# Reviewing a minibinder against the phosphocarrier protein HPr

The starting design was a 93-residue helical minibinder set against the phosphocarrier protein HPr from an unclassified Planctomycetota bacterium. All structures and binding changes here were computed from predicted interfaces, not measured.

Target sequence: MEAKAVVQSAQGLHVRPARIVWENARRFDAEIRIRKGHRDFDVKSIFDIMELDAAKGTELTVRARGADAKKAVNVLVGLIGTDLDAVP

Starting design: NPVPPKDLGPANLPLQKKLMDQIVGLVKEFFDILRAQGIGKGLEVDPEKEAEARAELSKMSTARLKRVRVLAKRFVAEAAKALKAQEEAERNQ

Predicted complex (target, then binder):
Amino acid sequence: MEAKAVVQSAQGLHVRPARIVWENARRFDAEIRIRKGHRDFDVKSIFDIMELDAAKGTELTVRARGADAKKAVNVLVGLIGTDLDAVP
Amino acid sequence: NPVPPKDLGPANLPLQKKLMDQIVGLVKEFFDILRAQGIGKGLEVDPEKEAEARAELSKMSTARLKRVRVLAKRFVAEAAKALKAQEEAERNQ
Repeated sequence: MEAKAVVQSAQGLHVRPARIVWENARRFDAEIRIRKGHRDFDVKSIFDIMELDAAKGTELTVRARGADAKKAVNVLVGLIGTDLDAVP
Repeated sequence: NPVPPKDLGPANLPLQKKLMDQIVGLVKEFFDILRAQGIGKGLEVDPEKEAEARAELSKMSTARLKRVRVLAKRFVAEAAKALKAQEEAERNQ
């Protein structure tokens, strides 16, 4: 299962938006990866999430494999495509 | 530190161990700050989660560990700044 998303968080996927993505990803029974350019990140790794640091406007490819793959892709694409810095 | 590295797997294990310990401490501090803000519901570092983090870190090169330490420091600093601003705002209300 795979889909693309464009980062909409005003300051990119750093600190709070990155934590939100990471915390949500941990709930799914799936292997979940994000590709940024030629780099591939394990979304469940807090360390990979720290290194992702994708700026607003960056196109990411979310891939998932497992029982929750469809749900995981749909939720994470939605989070990446939301300005999480504007949400309480 | 003049003590030569112990090689228990990937090269330069004493430096890598020092970096790993520092990163784990920073992640724990980061999660503590998030919980103090009320943001980090369910973010507790129990022994099992710490062991998972250390296993992940043990696979990293020294160069990657150095980058992760810098990033972890940034995450802590931003979280601490946000917590302090939140506490100041609450006092001024």

The binder surrounded the target's F47 with I23 and V27 from helix 1, A53, E56 and L57 from helix 2, the loop residue M60, and V68 from helix 3. Further along helix 3, L71, A72 and F75 covered the target's M50, while R64 and R67 paired with its acidic D48/E51 patch. The binder's F31, L34, I39 and L43 lay against the target helix bearing R19 and W22.

Each round made replacements in the incumbent, the best design up to that point.

## Round 1: K41P + L71K

According to the structural model, K41P + L71K increased binding, and this design became the incumbent. K71 preserved leucine's packing on the target's M50 and E51 and added a salt bridge to its D53, as did the binder's R74. Lysine's long stem and charged tip plausibly suited this acidic edge. Position 41 made no steady contact, though the proline may also have contributed.

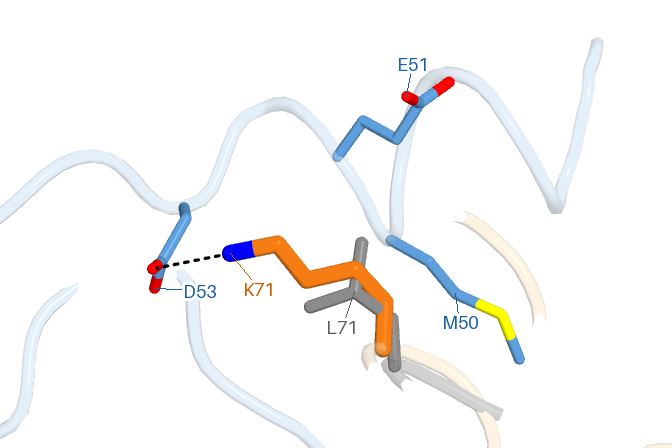
L71K, with the old side chain gray, the new one orange, and the target's M50, E51 and D53 blue. Here and below, any dashes link polar atoms that lie close in one sampled model; some don't hold up in repeat predictions, and the text doesn't count them.

## Round 2: I39W + K71Y + F75I

The modelled interface after I39W + K71Y + F75I was much less stable. Y71 gave up the bridge to the target's D53, and the smaller I75 no longer reached its A18. W39 spread from the target's R19 onto R16 and I20, apparently without compensating.

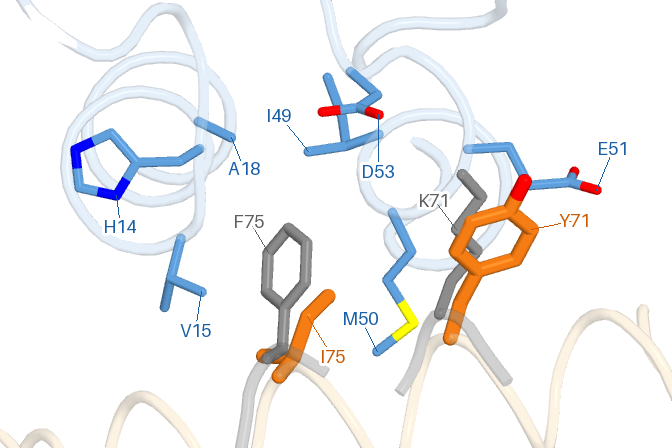
F75I and K71Y near the target's V15, A18, M50 and D53.

## Round 3: A36K + I39V + K71L

The predicted effect of A36K + I39V + K71L was unfavorable. Restoring leucine kept the packing at position 71, but both it and the binder's R74 were left without a bridge to the target's D53. V39 lost the target's R19, and position 36 stayed out of contact.

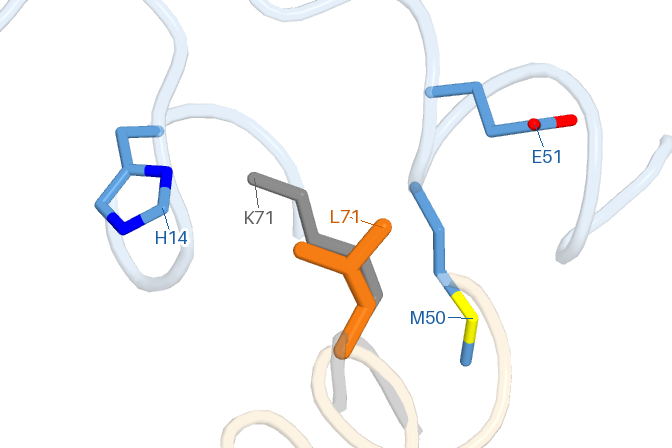
K71L near the target's M50 and E51, with the old binder laid onto the new pose.

## Round 4: A72Y

A72Y sharply decreased predicted binding. Tyrosine touched the target's F47 as well as M50, but the binder's F31 left the target's W22, and its V68 left the target's E51. The ring was probably too bulky for a site that alanine fitted closely.

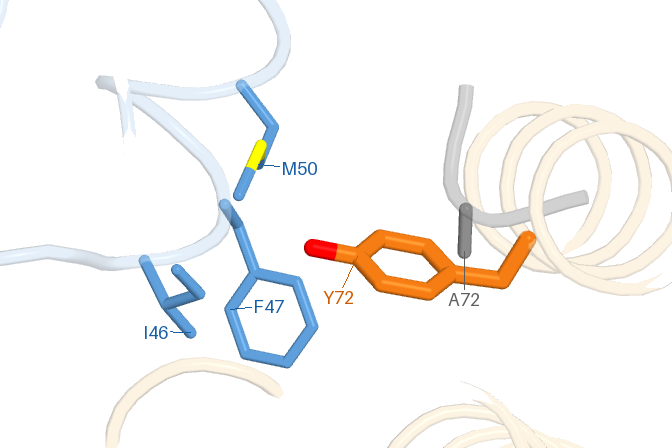
A72Y beside the target's I46, F47 and M50.

## Round 5: F31E + E56A

After F31E + E56A, the computed interface was less stable. E31 only grazed the target's W22, where phenylalanine had packed. A56 escaped a like-charge approach to the target's D48 but forfeited the hydrogen bond to S45 and the packing on F47. Either replacement could have been responsible.

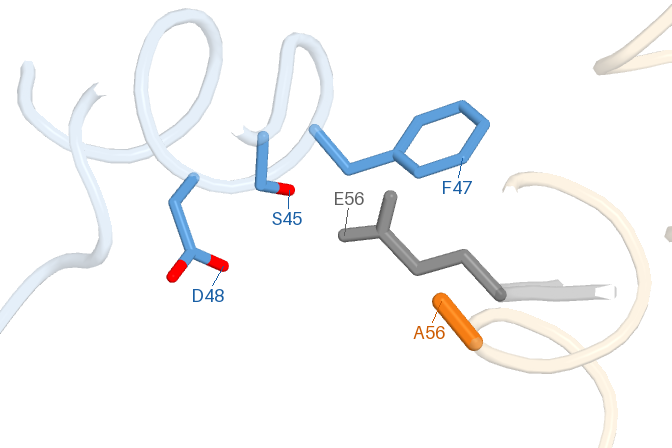
E56A near the target's S45, F47 and D48.

## Round 6: A72L

For A72L, the modelled effect on binding was unfavorable. Leucine rested on the target's M50 just as alanine had, so the contacts offered little explanation. Together with the tyrosine result, it suggested limited room at position 72.

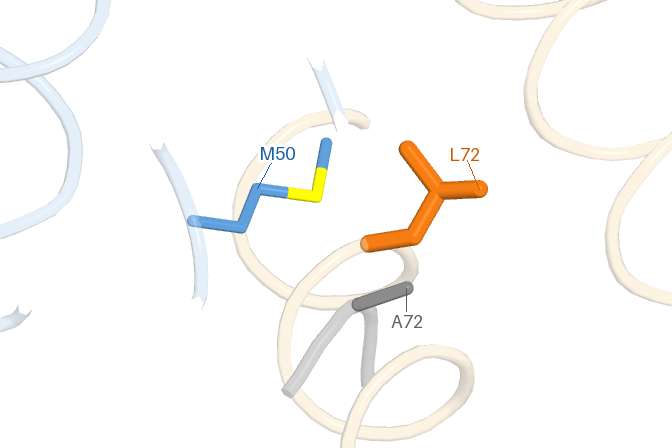
A72L against the target's M50.

## Round 7: I23P + M60R

In the model, I23P + M60R greatly decreased binding. Both original side chains had packed on the target's F47, and without them the binder could not be placed with confidence. Proline may have disrupted helix 1, and arginine may have suited the hydrophobic site poorly.

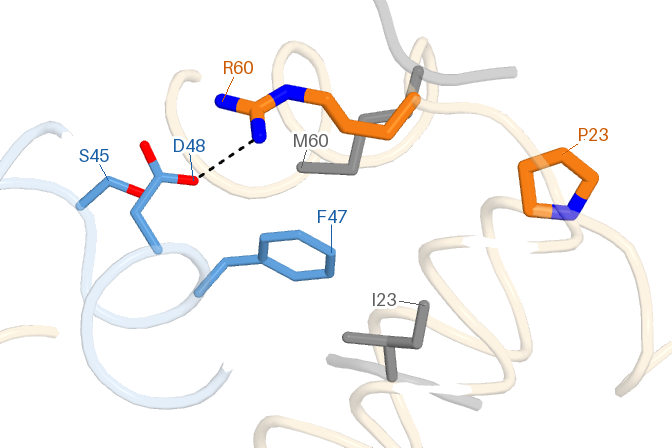
M60R and I23P with the target's S45, F47 and D48.

## Round 8: K71V + A79Y

The predicted interface after K71V + A79Y was less stable. V71 retained the target's M50 but lost E51 and the D53 bridge. Y79 newly packed on the target's V15 and R16 and hydrogen-bonded to its R19, yet these additions evidently did not rescue the pair.

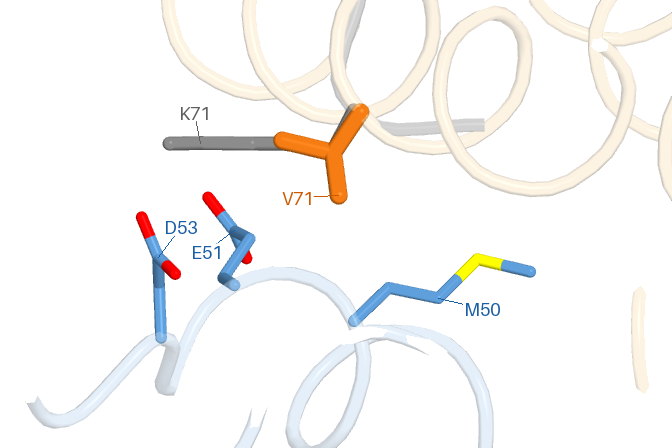
K71V near the target's M50, E51 and D53.

## Round 9: G9S

G9S was predicted to favor binding and was carried forward. Neither residue at this loop position had steady contact with the target. Elsewhere, the binder's L43 packed on the target's W22, while its R74 lost the bridge to the target's D53. Serine may have restrained the loop, but the contacts did not establish a cause.

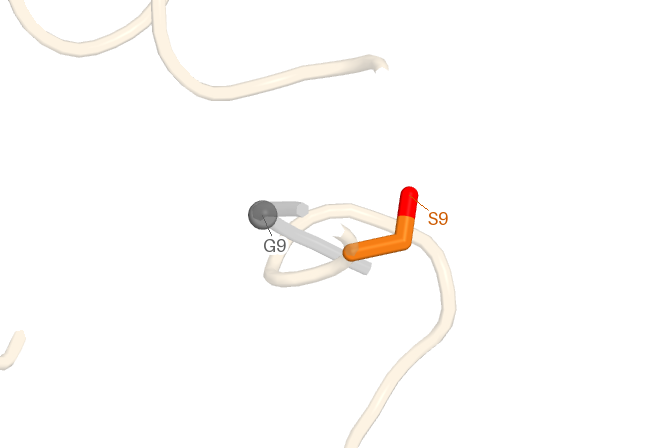
G9S, with the old binder laid onto the new pose and no target residue close enough to draw.

## Round 10: F31R + L57M + M60R

According to the model, F31R + L57M + M60R reduced binding substantially. The pose shifted: position 31 left the target's W22, and positions 56, 57 and 60 all left its F47. R60 formed a salt bridge with the target's E51 but also approached its like-charged R39, seemingly a poor exchange for hydrophobic packing.

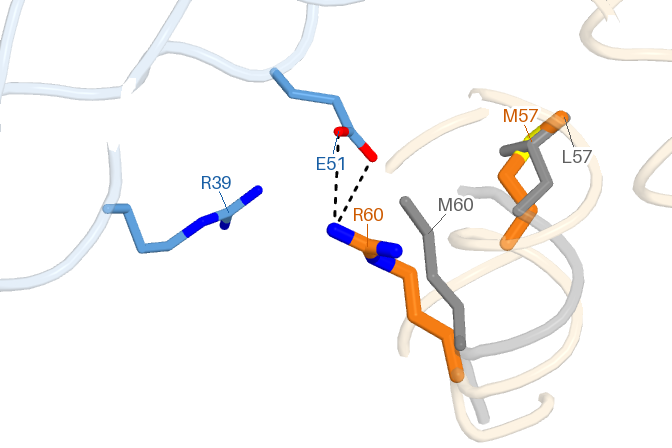
M60R and L57M with the target's R39 and E51, the old binder laid onto the new pose.

## Round 11: R64F + K71R

With R64F + K71R, the modelled interface was far less stable. F64 lost the salt bridges to the target's D48 and E51. R71 kept the bridge to the target's D53 and hydrogen-bonded to the backbone of its M50, making the missing charge at position 64 the likelier cause.

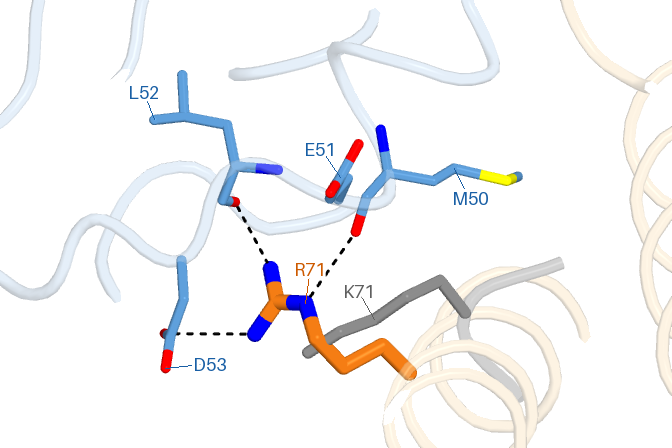
K71R beside the target's M50, E51 and D53.

## Round 12: E78K

The computed effect of E78K was unfavorable. Both side chains packed on the target's V15, though the binder's R64 lost its packing on the target's E51. The target's nearby R16 and R19 might disfavor another positive charge, but no direct repulsion appeared.

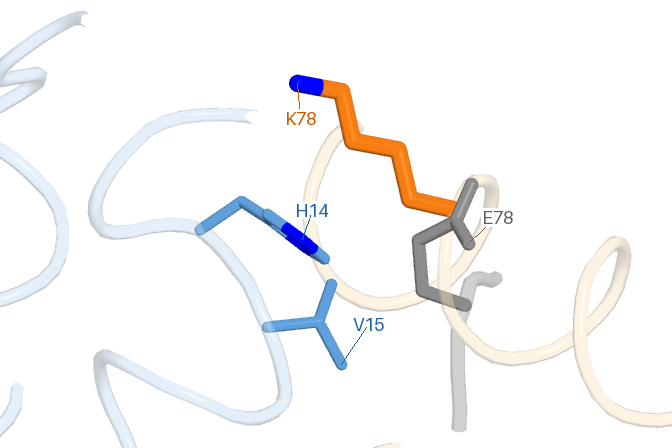
E78K near the target's H14 and V15.

## Round 13: M60S

M60S decreased binding in the model. The short, polar serine lost methionine's contact with the target's F47, and the binder's L43 slipped off the target's W22. As a lone replacement, it supported the value of a long hydrophobic side chain at position 60.

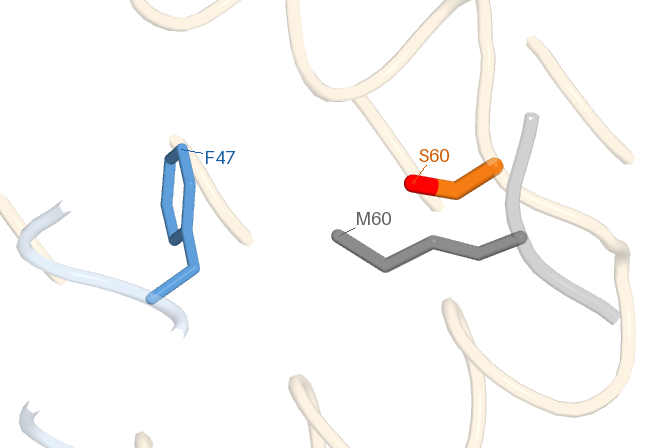
M60S beside the target's F47.

## Round 14: I39V + L43K + A53K

The interface predicted for I39V + L43K + A53K was much less stable. In a shifted pose, V39 and K43 left the target's R19 and W22. K53 still touched the target's F47, but the binder's E56 and M60 no longer did. A long, charged residue in place of alanine may have pried that cluster apart.

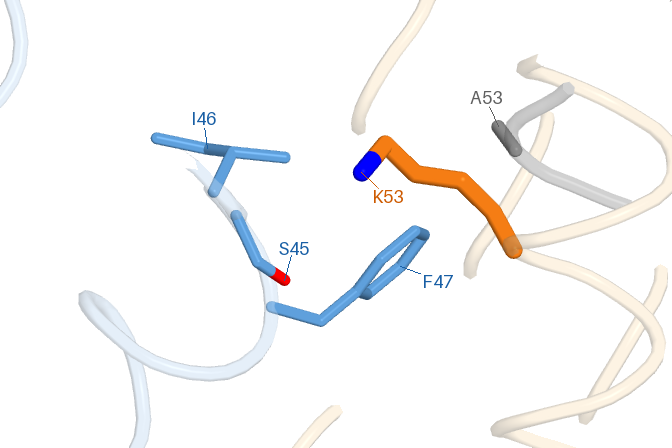
A53K near the target's S45, I46 and F47.

## Round 15: F30Y + I39V + V68I

The predicted effect of F30Y + I39V + V68I was favorable, and all three replacements entered the incumbent. I68 kept valine's contacts with the target's F47 and E51, perhaps filling the space better. Y30 newly brushed the target's V15 and R19, while V39 touched R19 more lightly than isoleucine had. With some packing on the target's W22 and A18 also lost, the contacts did not clearly account for the gain.

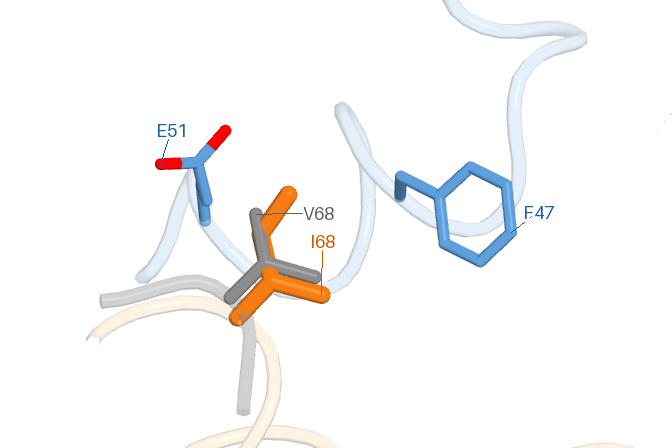
V68I against the target's F47 and E51.

## Round 16: E56K + R67E + E78W

According to the structural model, E56K + R67E + E78W greatly weakened binding. K56 bridged to the target's D48 but abandoned S45 and F47, and E67 lost arginine's light contact with the target's E51. W78 extended from the target's V15 onto R16 and R19. The pose moved, and the binder's R64 lost its own bridge to D48, so the new charge pair came at a cost.

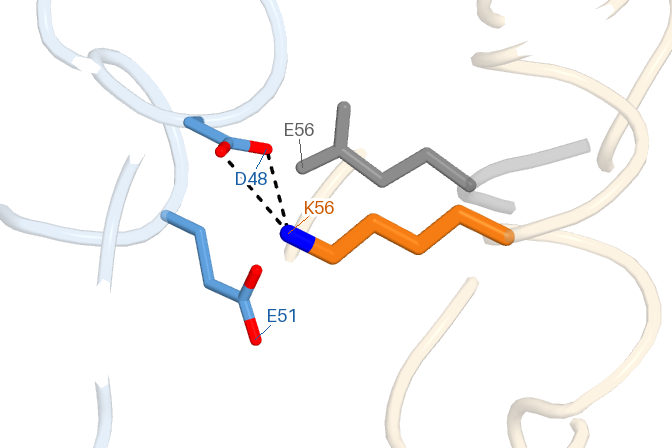
E56K near the target's D48 and E51, with the old binder laid onto the new pose.

## Round 17: Q16R + V24I + A79T

The modelled interface after Q16R + V24I + A79T was more stable, and the replacements were kept. Binder positions 16 and 24 remained out of contact, while T79 just reached the target's V15. The binder's L43 and F75 regained the target's W22 and A18, respectively, suggesting an indirect improvement in fit.

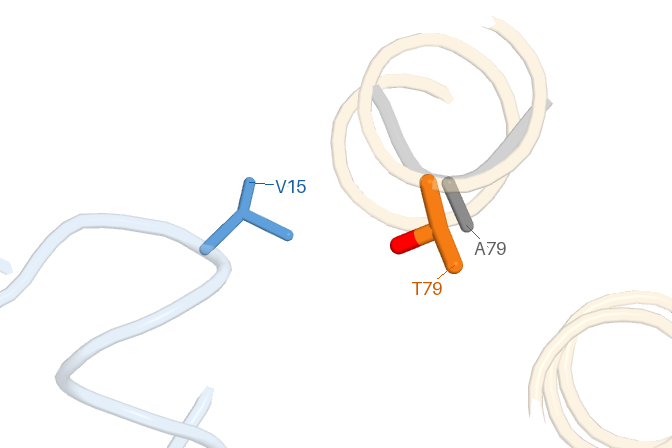
A79T beside the target's V15.

## Round 18: P47A + V70T + E87Q

P47A + V70T + E87Q was predicted to be roughly neutral for binding, and the incumbent stayed. None of these binder positions had steady target contact before or after, consistent with the small effect.

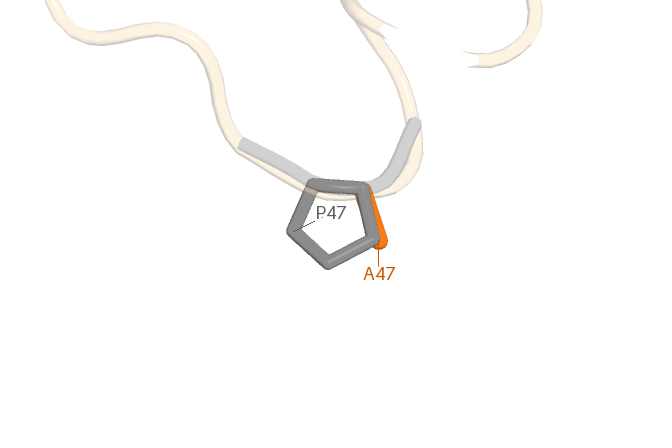
P47A, with no target residue close enough to draw.

## The resulting design

The best design came from round 17 and carried G9S + Q16R + V24I + F30Y + I39V + K41P + V68I + L71K + A79T. Its interface was confidently modelled, and its predicted binding was far better than the start's.

Final sequence: NPVPPKDLSPANLPLRKKLMDQIIGLVKEYFDILRAQGVGPGLEVDPEKEAEARAELSKMSTARLKRIRVKAKRFVAETAKALKAQEEAERNQ

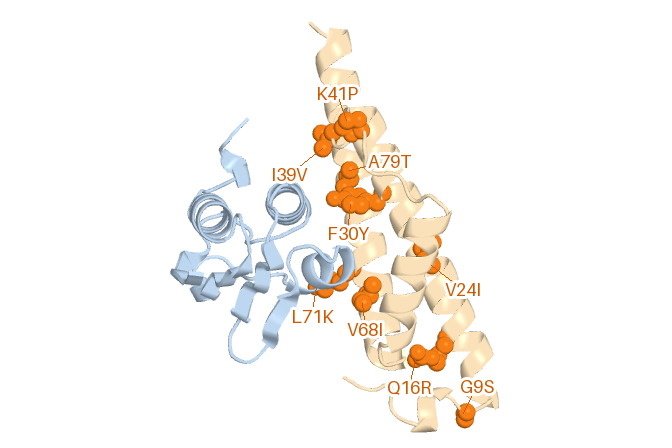
The final complex, with the target pale blue, the binder pale orange, and side chains that differ from the start as orange spheres.

## What the target wanted

The predictions favored a close hydrophobic wrap around the target's F47, supplied by the binder's I23, A53, L57, M60 and I68, with E56 also hydrogen-bonding to the target's S45. The target's M50 was best met by a small residue at binder position 72, alongside an aromatic F75 that also reached the target's V15 and A18. Hydrophobic side chains at binder positions 31, 34, 39 and 43 covered the target's W22 and R19.

Along the acidic edge, the model preferred positive binder residues: R64 for the target's D48 and E51, R67 for E51, and K71 for D53. Much of this evidence came from combined replacements.

Single replacements argued against bulk at position 72, serine at 60 and lysine at 78. Designs that put proline in helix 1 or new charges into the hydrophobic patches also fared worse, and added contacts or salt bridges did not pay off in the predictions when the binder slid from its seat on the target's F47.